The target is an XRE-family transcriptional regulator from Opitutaceae, or possibly one domain of it.

Target sequence: MASKKDPRTPAQIKLAKQLGAAIAEARKKAGLSQDELAYRCGLHRAYMGFVEQGRYSITVATLVQVCSELDAKPSEILDEIGH

The site has a flexible-looking, highly charged stretch near the N-terminus, from S3 to R8. It also includes an aromatic patch of Y47, F50 and Y56, with R55 alongside, and a region around L43, H44, T62 and Q65. The binder is an 82-residue minibinder that meets this surface with its strands, loops and helices.

Starting design: SEEEEEEEKRELLEIVRRRAREAGIPERDSEVRIVGADEEGWIVEIRVRGLPNPAPFKAKDADDRKGLESVIRHIVRKLRAQ

Predicted structure:
């Protein structure tokens, strides 16, 4: 039947999916699993999966934290998705 | 229907808030919001004052408590570690 309505706008969802995919690529390059990355950042184990799938929008503070564990710059991640 | 969905969302949020209170998470220090949704369910976020990161979980419906229990356990652990 009808899908549950996402409170986010289509633009927000698109950005979350683009950003999540870029984070997933950076994580894989660093050789870390989602669980290991979440552990290093003090995040719940499901956090990274939601973010990488675009189902949850990462905060700026957490993005900075995540990127530091990946030895990457938030600016590089944003640049890869055209921002 | 839209009315049924709003009722279920209200019910889900009440369950989450009640469970957090039962776990000893101060209601005045927490915020519970539905922040995403898809065909598989809602993404619910619990943000707790004093913890740097919010804790999201998925709920298929108001009766699906597996994600909630996992996040509650995580939050309690983080609060006790302070």
């Amino acid at each position: 039947m009808a899908s549950k309505k996402d409170p986010r706008t289509p633009a927000q969802i698109k950005l979350a999916k683009q950003l999540g995919a870029a984070i997933a690529e950076a994580r894989k390059k660093a050789g870390l699993s989602q669980d290991e990355l979440a552990y290093r950042c003090g995040l719940h184990r499901a956090y990274m999966g939601f973010v990488e799938q675009g189902r949850y929008s990462i905060t700026v503070a957490t993005l900075v934290q995540v990127c530091s564990e990946l030895d990457a710059k938030p600016s590089e991640i944003l640049d890869e998705i055209g921002h | 229907s839209e009315e049924e969905e709003e009722e279920e969302k209200r019910e889900l949020l009440e369950i989450v808030r009640r469970r957090a209170r039962e776990a000893g998470i101060p209601e005045r220090d927490s915020e519970v919001r539905i922040v995403g949704a898809d065909e598989e369910g809602w993404i619910v976020e619990i943000r707790v004052r004093g913890l740097p990161n919010p804790a999201p979980f998925k709920a298929k419906d108001a009766d699906d408590r597996k994600g909630l229990e996992s996040v509650i356990r995580h939050i309690v652990r983080k609060l006790r570690a302070q």

All structures and binding effects described here come from calculation, not experiment. Each candidate is made from the best design so far, called the reference, and is compared with it.

## Candidate 1: G36K

G36K greatly reduces predicted binding. In the reference, G36 lies on the binder's first strand and only grazes the target's D6, P7, R8 and R55. With lysine there, the calculation finds no reliable bound arrangement. A long, positive side chain may be hard to fit into a space left by glycine, especially beside two arginines. The starting design remains the reference.

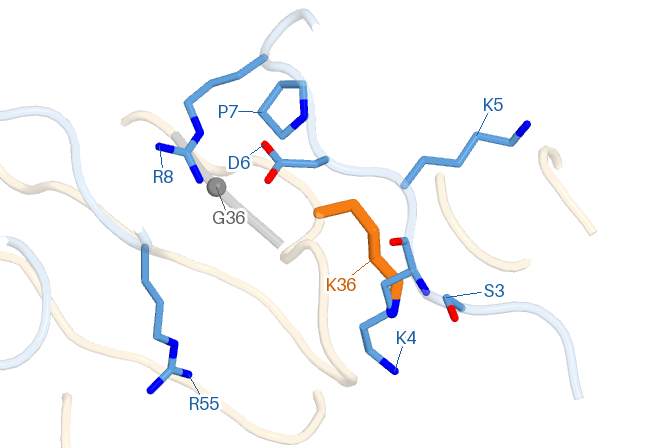
G36K overlaid on the reference pose near target residues S3 to R8 and R55, with the old side chain gray, the new one orange and the target's residues blue. Here and below, any dashes link polar atoms that lie close in one sampled model; a bond that most other predictions lack is treated as absent in the text.

## Candidate 2: E40I

The predicted effect of E40I is strongly negative. E40, in a binder loop, forms a salt bridge with the target's R55. Isoleucine has no charge to offer the arginine, and the variant has no dependable pose. Loss of the ion pair is the likely cause, and the edit is dropped.

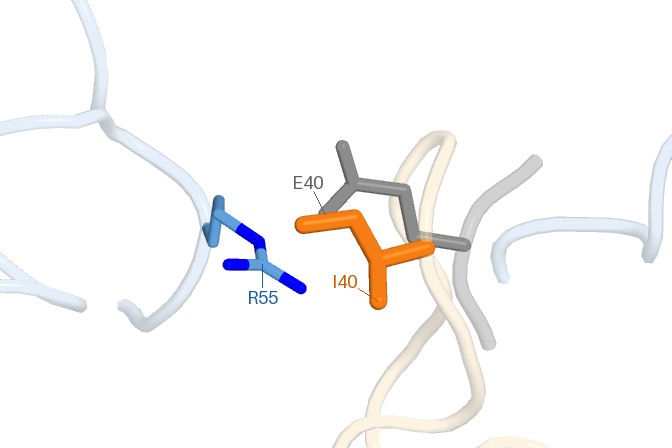
E40I overlaid on the reference pose, beside the target's R55.

## Candidate 3: E5L

E5L is heavily disfavored by the calculation. From the binder's first helix, E5 rests against the target's K4 and hydrogen-bonds to the backbone of K5. Leucine could in principle still lie along a lysine, but its side chain cannot form hydrogen bonds. The complex is no longer modelled with confidence, which suggests that the polar contact matters. The reference keeps E5.

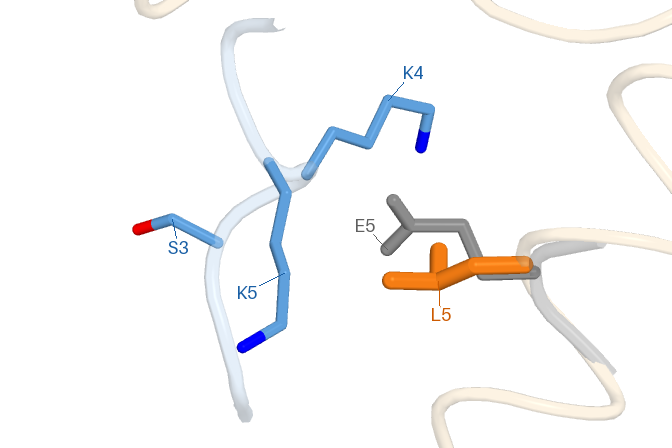
E5L overlaid on the reference pose, with the target's S3, K4 and K5.

## Candidate 4: A37K

A37K makes a much poorer predicted binder and is set aside. The small methyl group of A37, on the first strand, packs against the target's K4 and D6. Lysine might seem a good partner for D6, but it also brings considerable length and a positive charge close to K4. No convincing pose emerges, so crowding and repulsion both remain possible explanations.

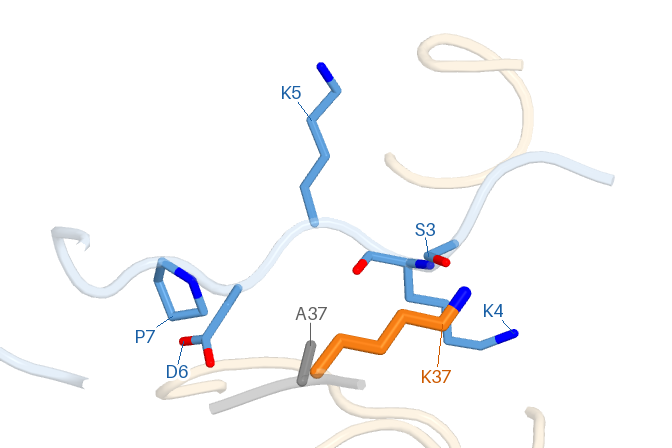
A37K overlaid on the reference pose, along target residues S3 to P7.

## Candidate 5: P56E

With P56E, the binder is far less likely to bind, by the model. P56, on the third strand, sits against the target's aromatic patch of Y47, F50 and Y56. Proline's compact, nonpolar ring stacks well on aromatic faces, whereas glutamate would have to give up water to lie among them. The variant cannot be placed reliably on the target, and P56 stays.

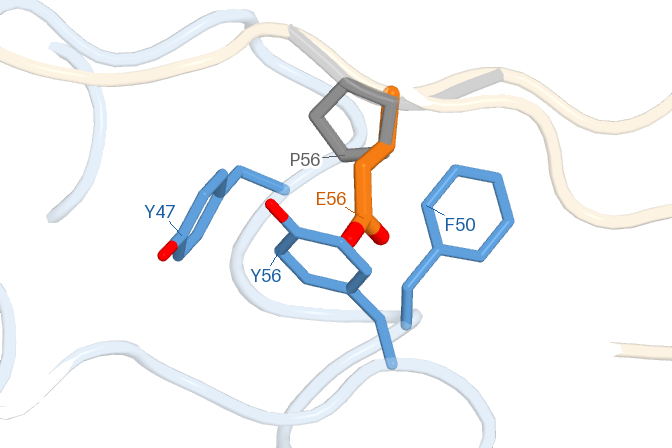
P56E overlaid on the reference pose, facing the target's Y47, F50 and Y56.

## Candidate 6: G36D

Predicted binding is sharply reduced by G36D. Where glycine made only glancing contact, aspartate forms salt bridges with the target's R8 and R55 and packs against R55. It also sits near the like charge of the target's D6.

Elsewhere, the binder's E40 loses its salt bridge to R55, A37 loses contact with D6, and I43 comes away from Y56. The new ion pairs appear to come at the expense of existing contacts, a reminder to judge an edit across the whole interface. The reference is unchanged.

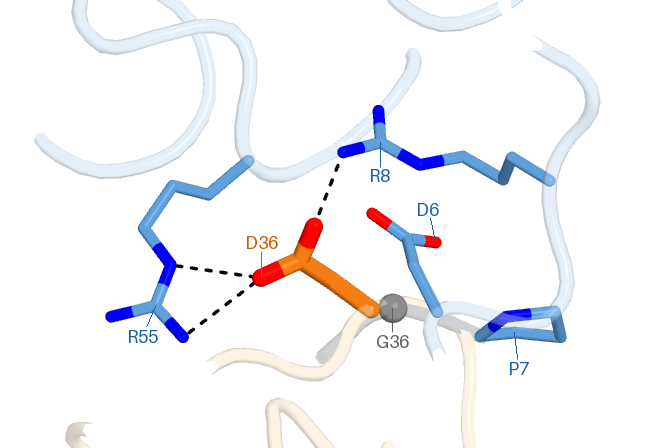
G36D among the target's D6, P7, R8 and R55.

## Candidate 7: E40L

E40L is strongly disfavored by the calculation. Like isoleucine, leucine removes the loop's salt bridge to the target's R55 and leaves no trustworthy pose. The two side chains branch differently but fare alike, which points to the missing carboxylate more than to one awkward shape. E40 is retained.

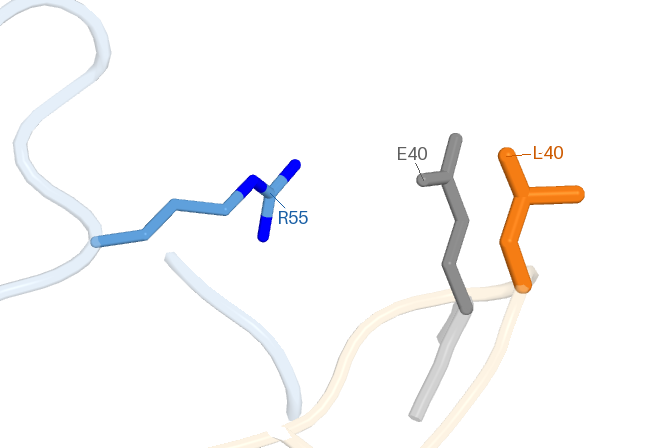
E40L next to the target's R55.

## Candidate 8: A20L

A20L leaves predicted binding essentially unchanged. The position is in the binder's first helix, and neither alanine nor leucine makes lasting contact with the target. The extra bulk seems to be tolerated but adds nothing to recognition, so the edit is not carried forward.

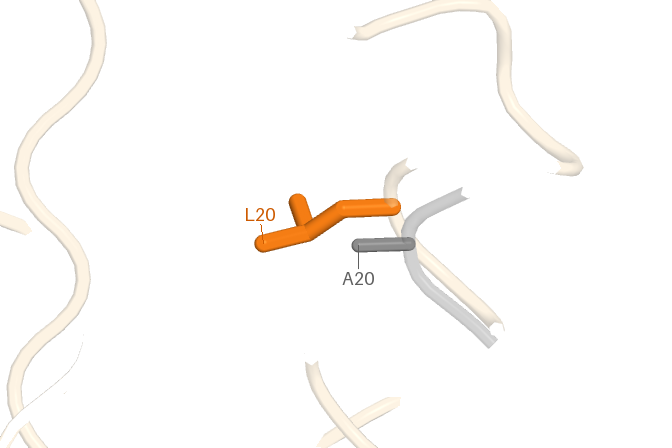
A20L, with no target residue close enough to be drawn.

## Candidate 9: D38S

D38S has a large negative predicted effect. D38, on the first strand, joins E40 in pairing with the target's R55. Serine is polar but shorter and uncharged, and with it the calculation settles on no reliable complex. Since E40 is still present, the two acids do not seem to be spares for one another. Both remain in the reference.

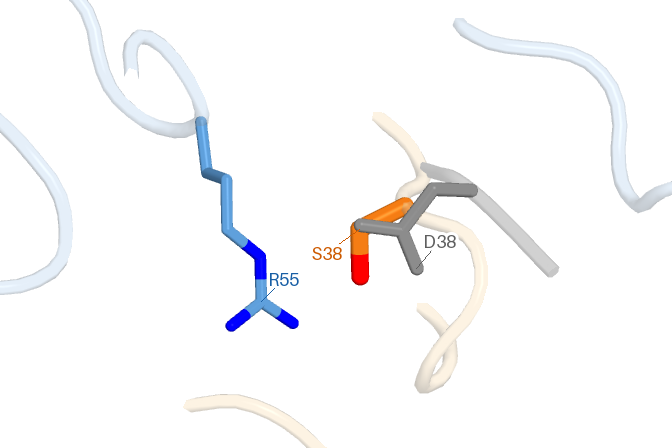
D38S overlaid on the reference pose, near the target's R55.

## Candidate 10: P56W

P56W yields a far poorer predicted binder. Proline lies against the target's Y47, F50 and Y56, and tryptophan might be expected to suit such aromatic company, yet it gives no credible pose. Taken with P56E, this suggests that the position depends on proline's compact shape, its restraint on the backbone, or both. The edit is discarded.

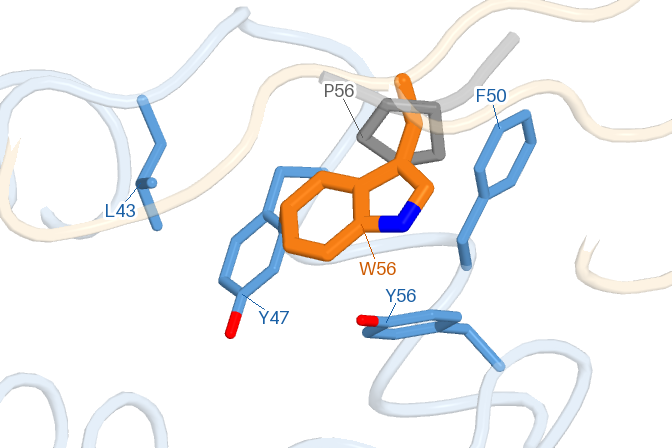
P56W with the target's L43, Y47, F50 and Y56.

## Candidate 11: F57M

The model finds F57M much less likely to bind. F57, on the third strand, only brushes the target's F50, yet methionine leaves the complex without a dependable pose. So light a contact does not explain the result. The phenylalanine may support the binder's own fold and so position its neighbor P56. It stays in place.

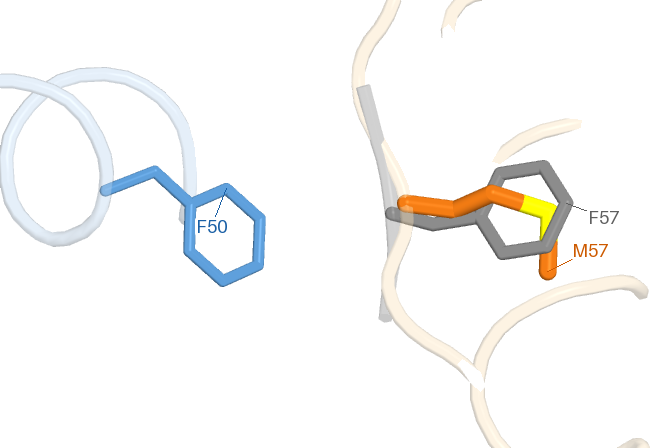
F57M overlaid on the reference pose, near the target's F50.

## Candidate 12: K60R

The predicted effect of K60R is neutral. K60, in a binder loop, hydrogen-bonds through its backbone to the target's K4, while arginine has only a marginal contact with that residue. The edit preserves a long, positive side chain, and the hydrogen bond it gives up appears to count for little. The reference keeps lysine.

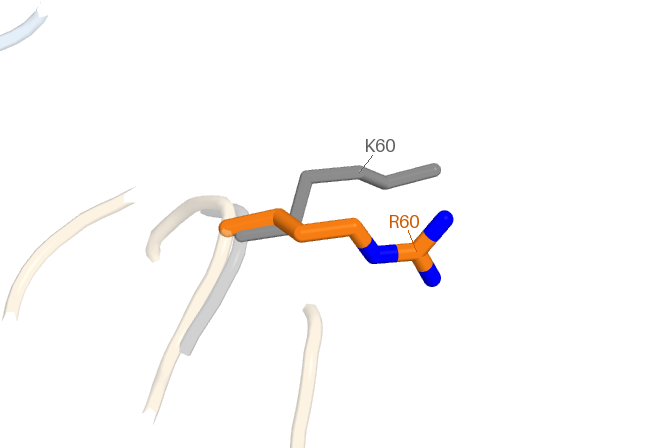
K60R, with no target residue near enough to appear.

## Candidate 13: G36A

G36A improves predicted binding. Glycine's faint contacts with the target's D6, P7, R8 and R55 give way to definite packing of alanine against R8. Elsewhere, the binder's S70 gains a hydrogen bond to the target's R45.

A methyl group plausibly fills a small gap without the bulk or charge of lysine and aspartate. Alanine is also less flexible than glycine and may steady the strand. This candidate becomes the reference.

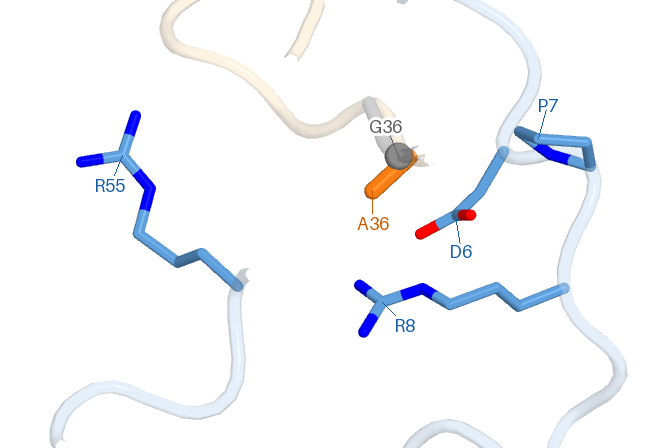
G36A beside the target's D6, P7, R8 and R55.

## Candidate 14: N53H

N53H, made on the G36A background, is favored by the calculation. In that reference, the loop residue N53 packs on the target's L43 and hydrogen-bonds to T62. Histidine keeps both contacts, adds hydrogen bonds to Q65 and the backbone of C41, and packs against T62 and Q65.

Its ring can donate and accept hydrogen bonds while presenting a broader surface than an amide, which probably suits this partly polar, partly nonpolar spot. The reference now carries G36A/N53H.

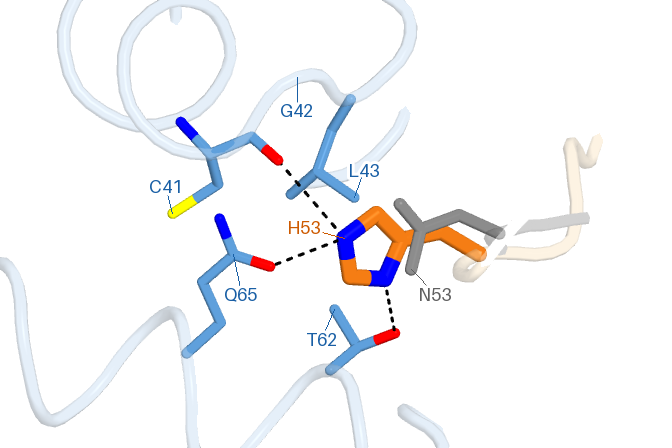
N53H among the target's C41, G42, L43, T62 and Q65.

## Candidate 15: A37M

Predicted binding is reduced with A37M. Methionine retains alanine's packing on the target's K4 and D6, extends it to K5, and gains a backbone hydrogen bond to D6. These added contacts do not account for the decline. Because lysine was also disfavored here, a reasonable inference is that long side chains fit poorly against this stretch, charged or not. A37 is kept.

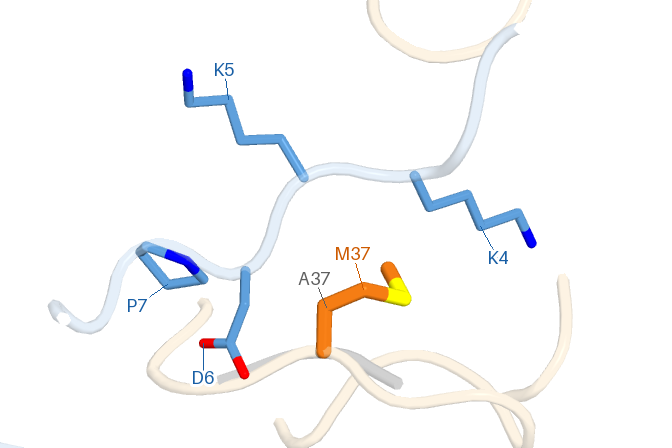
A37M against the target's K4, K5, D6 and P7.

## Candidate 16: E5Q

E5Q is about as good a predicted binder as the reference. Like glutamate, glutamine packs on the target's K4 and hydrogen-bonds to the backbone of K5, and it also bonds to the backbone of S3. Set beside E5L, this suggests that hydrogen bonding matters more here than negative charge. With no clear gain, the edit is not adopted.

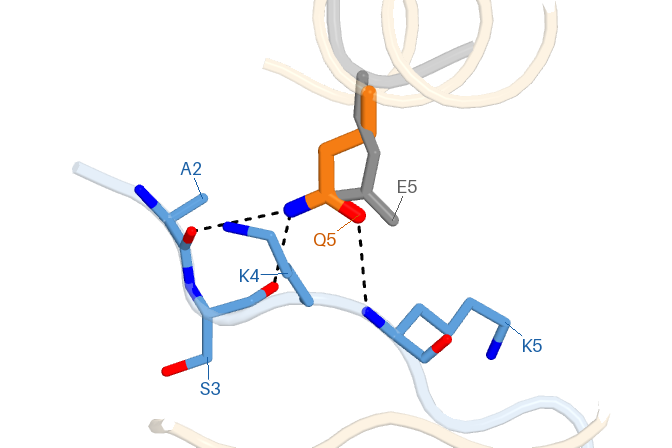
E5Q alongside the target's A2, S3, K4 and K5.

## Candidate 17: E39D

With E39D, predicted binding is much the same. The loop residue E39 just reaches the target's S3, and the shorter aspartate has no persistent target contact. Although it lies between the two acids that engage R55, this position appears peripheral. The reference stands.

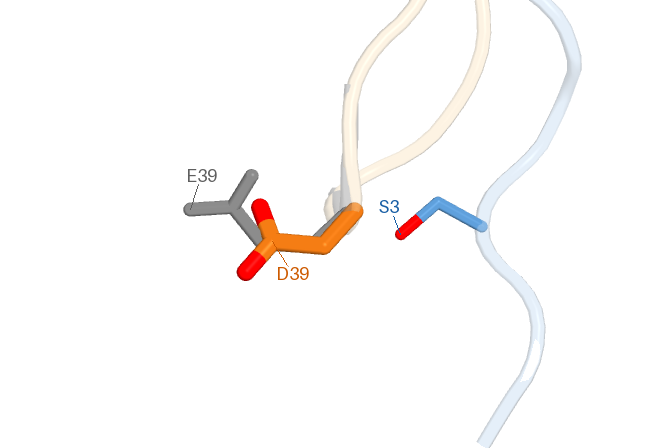
E39D near the target's S3.

## What the target asks of a binder

The best design overall is G36A/N53H. It is a far better predicted binder than the starting design, and its interface is modelled with confidence.

Final design: SEEEEEEEKRELLEIVRRRAREAGIPERDSEVRIVAADEEGWIVEIRVRGLPHPAPFKAKDADDRKGLESVIRHIVRKLRAQ

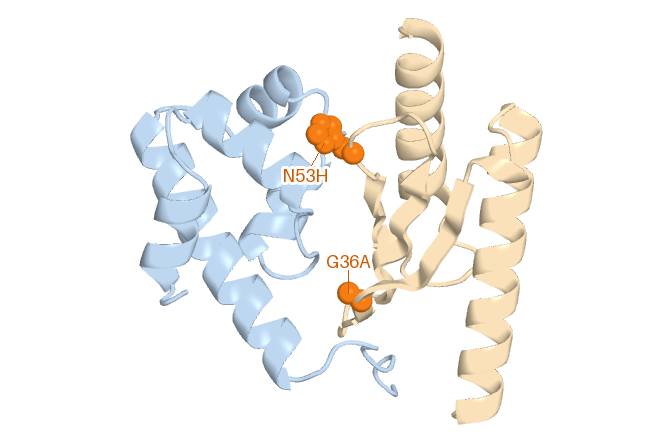
The whole final complex, with the target pale blue, the binder pale orange and the side chains that differ from the start as orange spheres.

Along the target's N-terminal stretch, the predictions favor close fit with small side chains: alanine at binder position 36 against R8, and alanine at 37 against K4 and D6. Position 5 is best served by a residue that can hydrogen-bond to the target's backbone, either glutamate or glutamine. At the target's R55, the predictions favor keeping both binder acids, D38 and E40.

On the aromatic patch, they favor proline at binder position 56, with phenylalanine beside it at 57. Histidine at 53 combines packing and hydrogen bonding around the target's C41, L43, T62 and Q65. The binder's V35, W42, I43, E45, P54 and K58 also touch the target, as do S70, V71, H74 and K78 in the second helix, but none was varied, so their individual worth is unknown.

The changes at binder positions 20, 39 and 60 make little predicted difference. The calculations argue against charged or long side chains at 36, long ones at 37, a nonpolar one at 5, removing either acid that pairs with R55, and replacing P56 with a charged or bulky residue. Added contacts alone do not ensure better predicted binding, and the favored edits are modest ones that largely preserve the surrounding interface.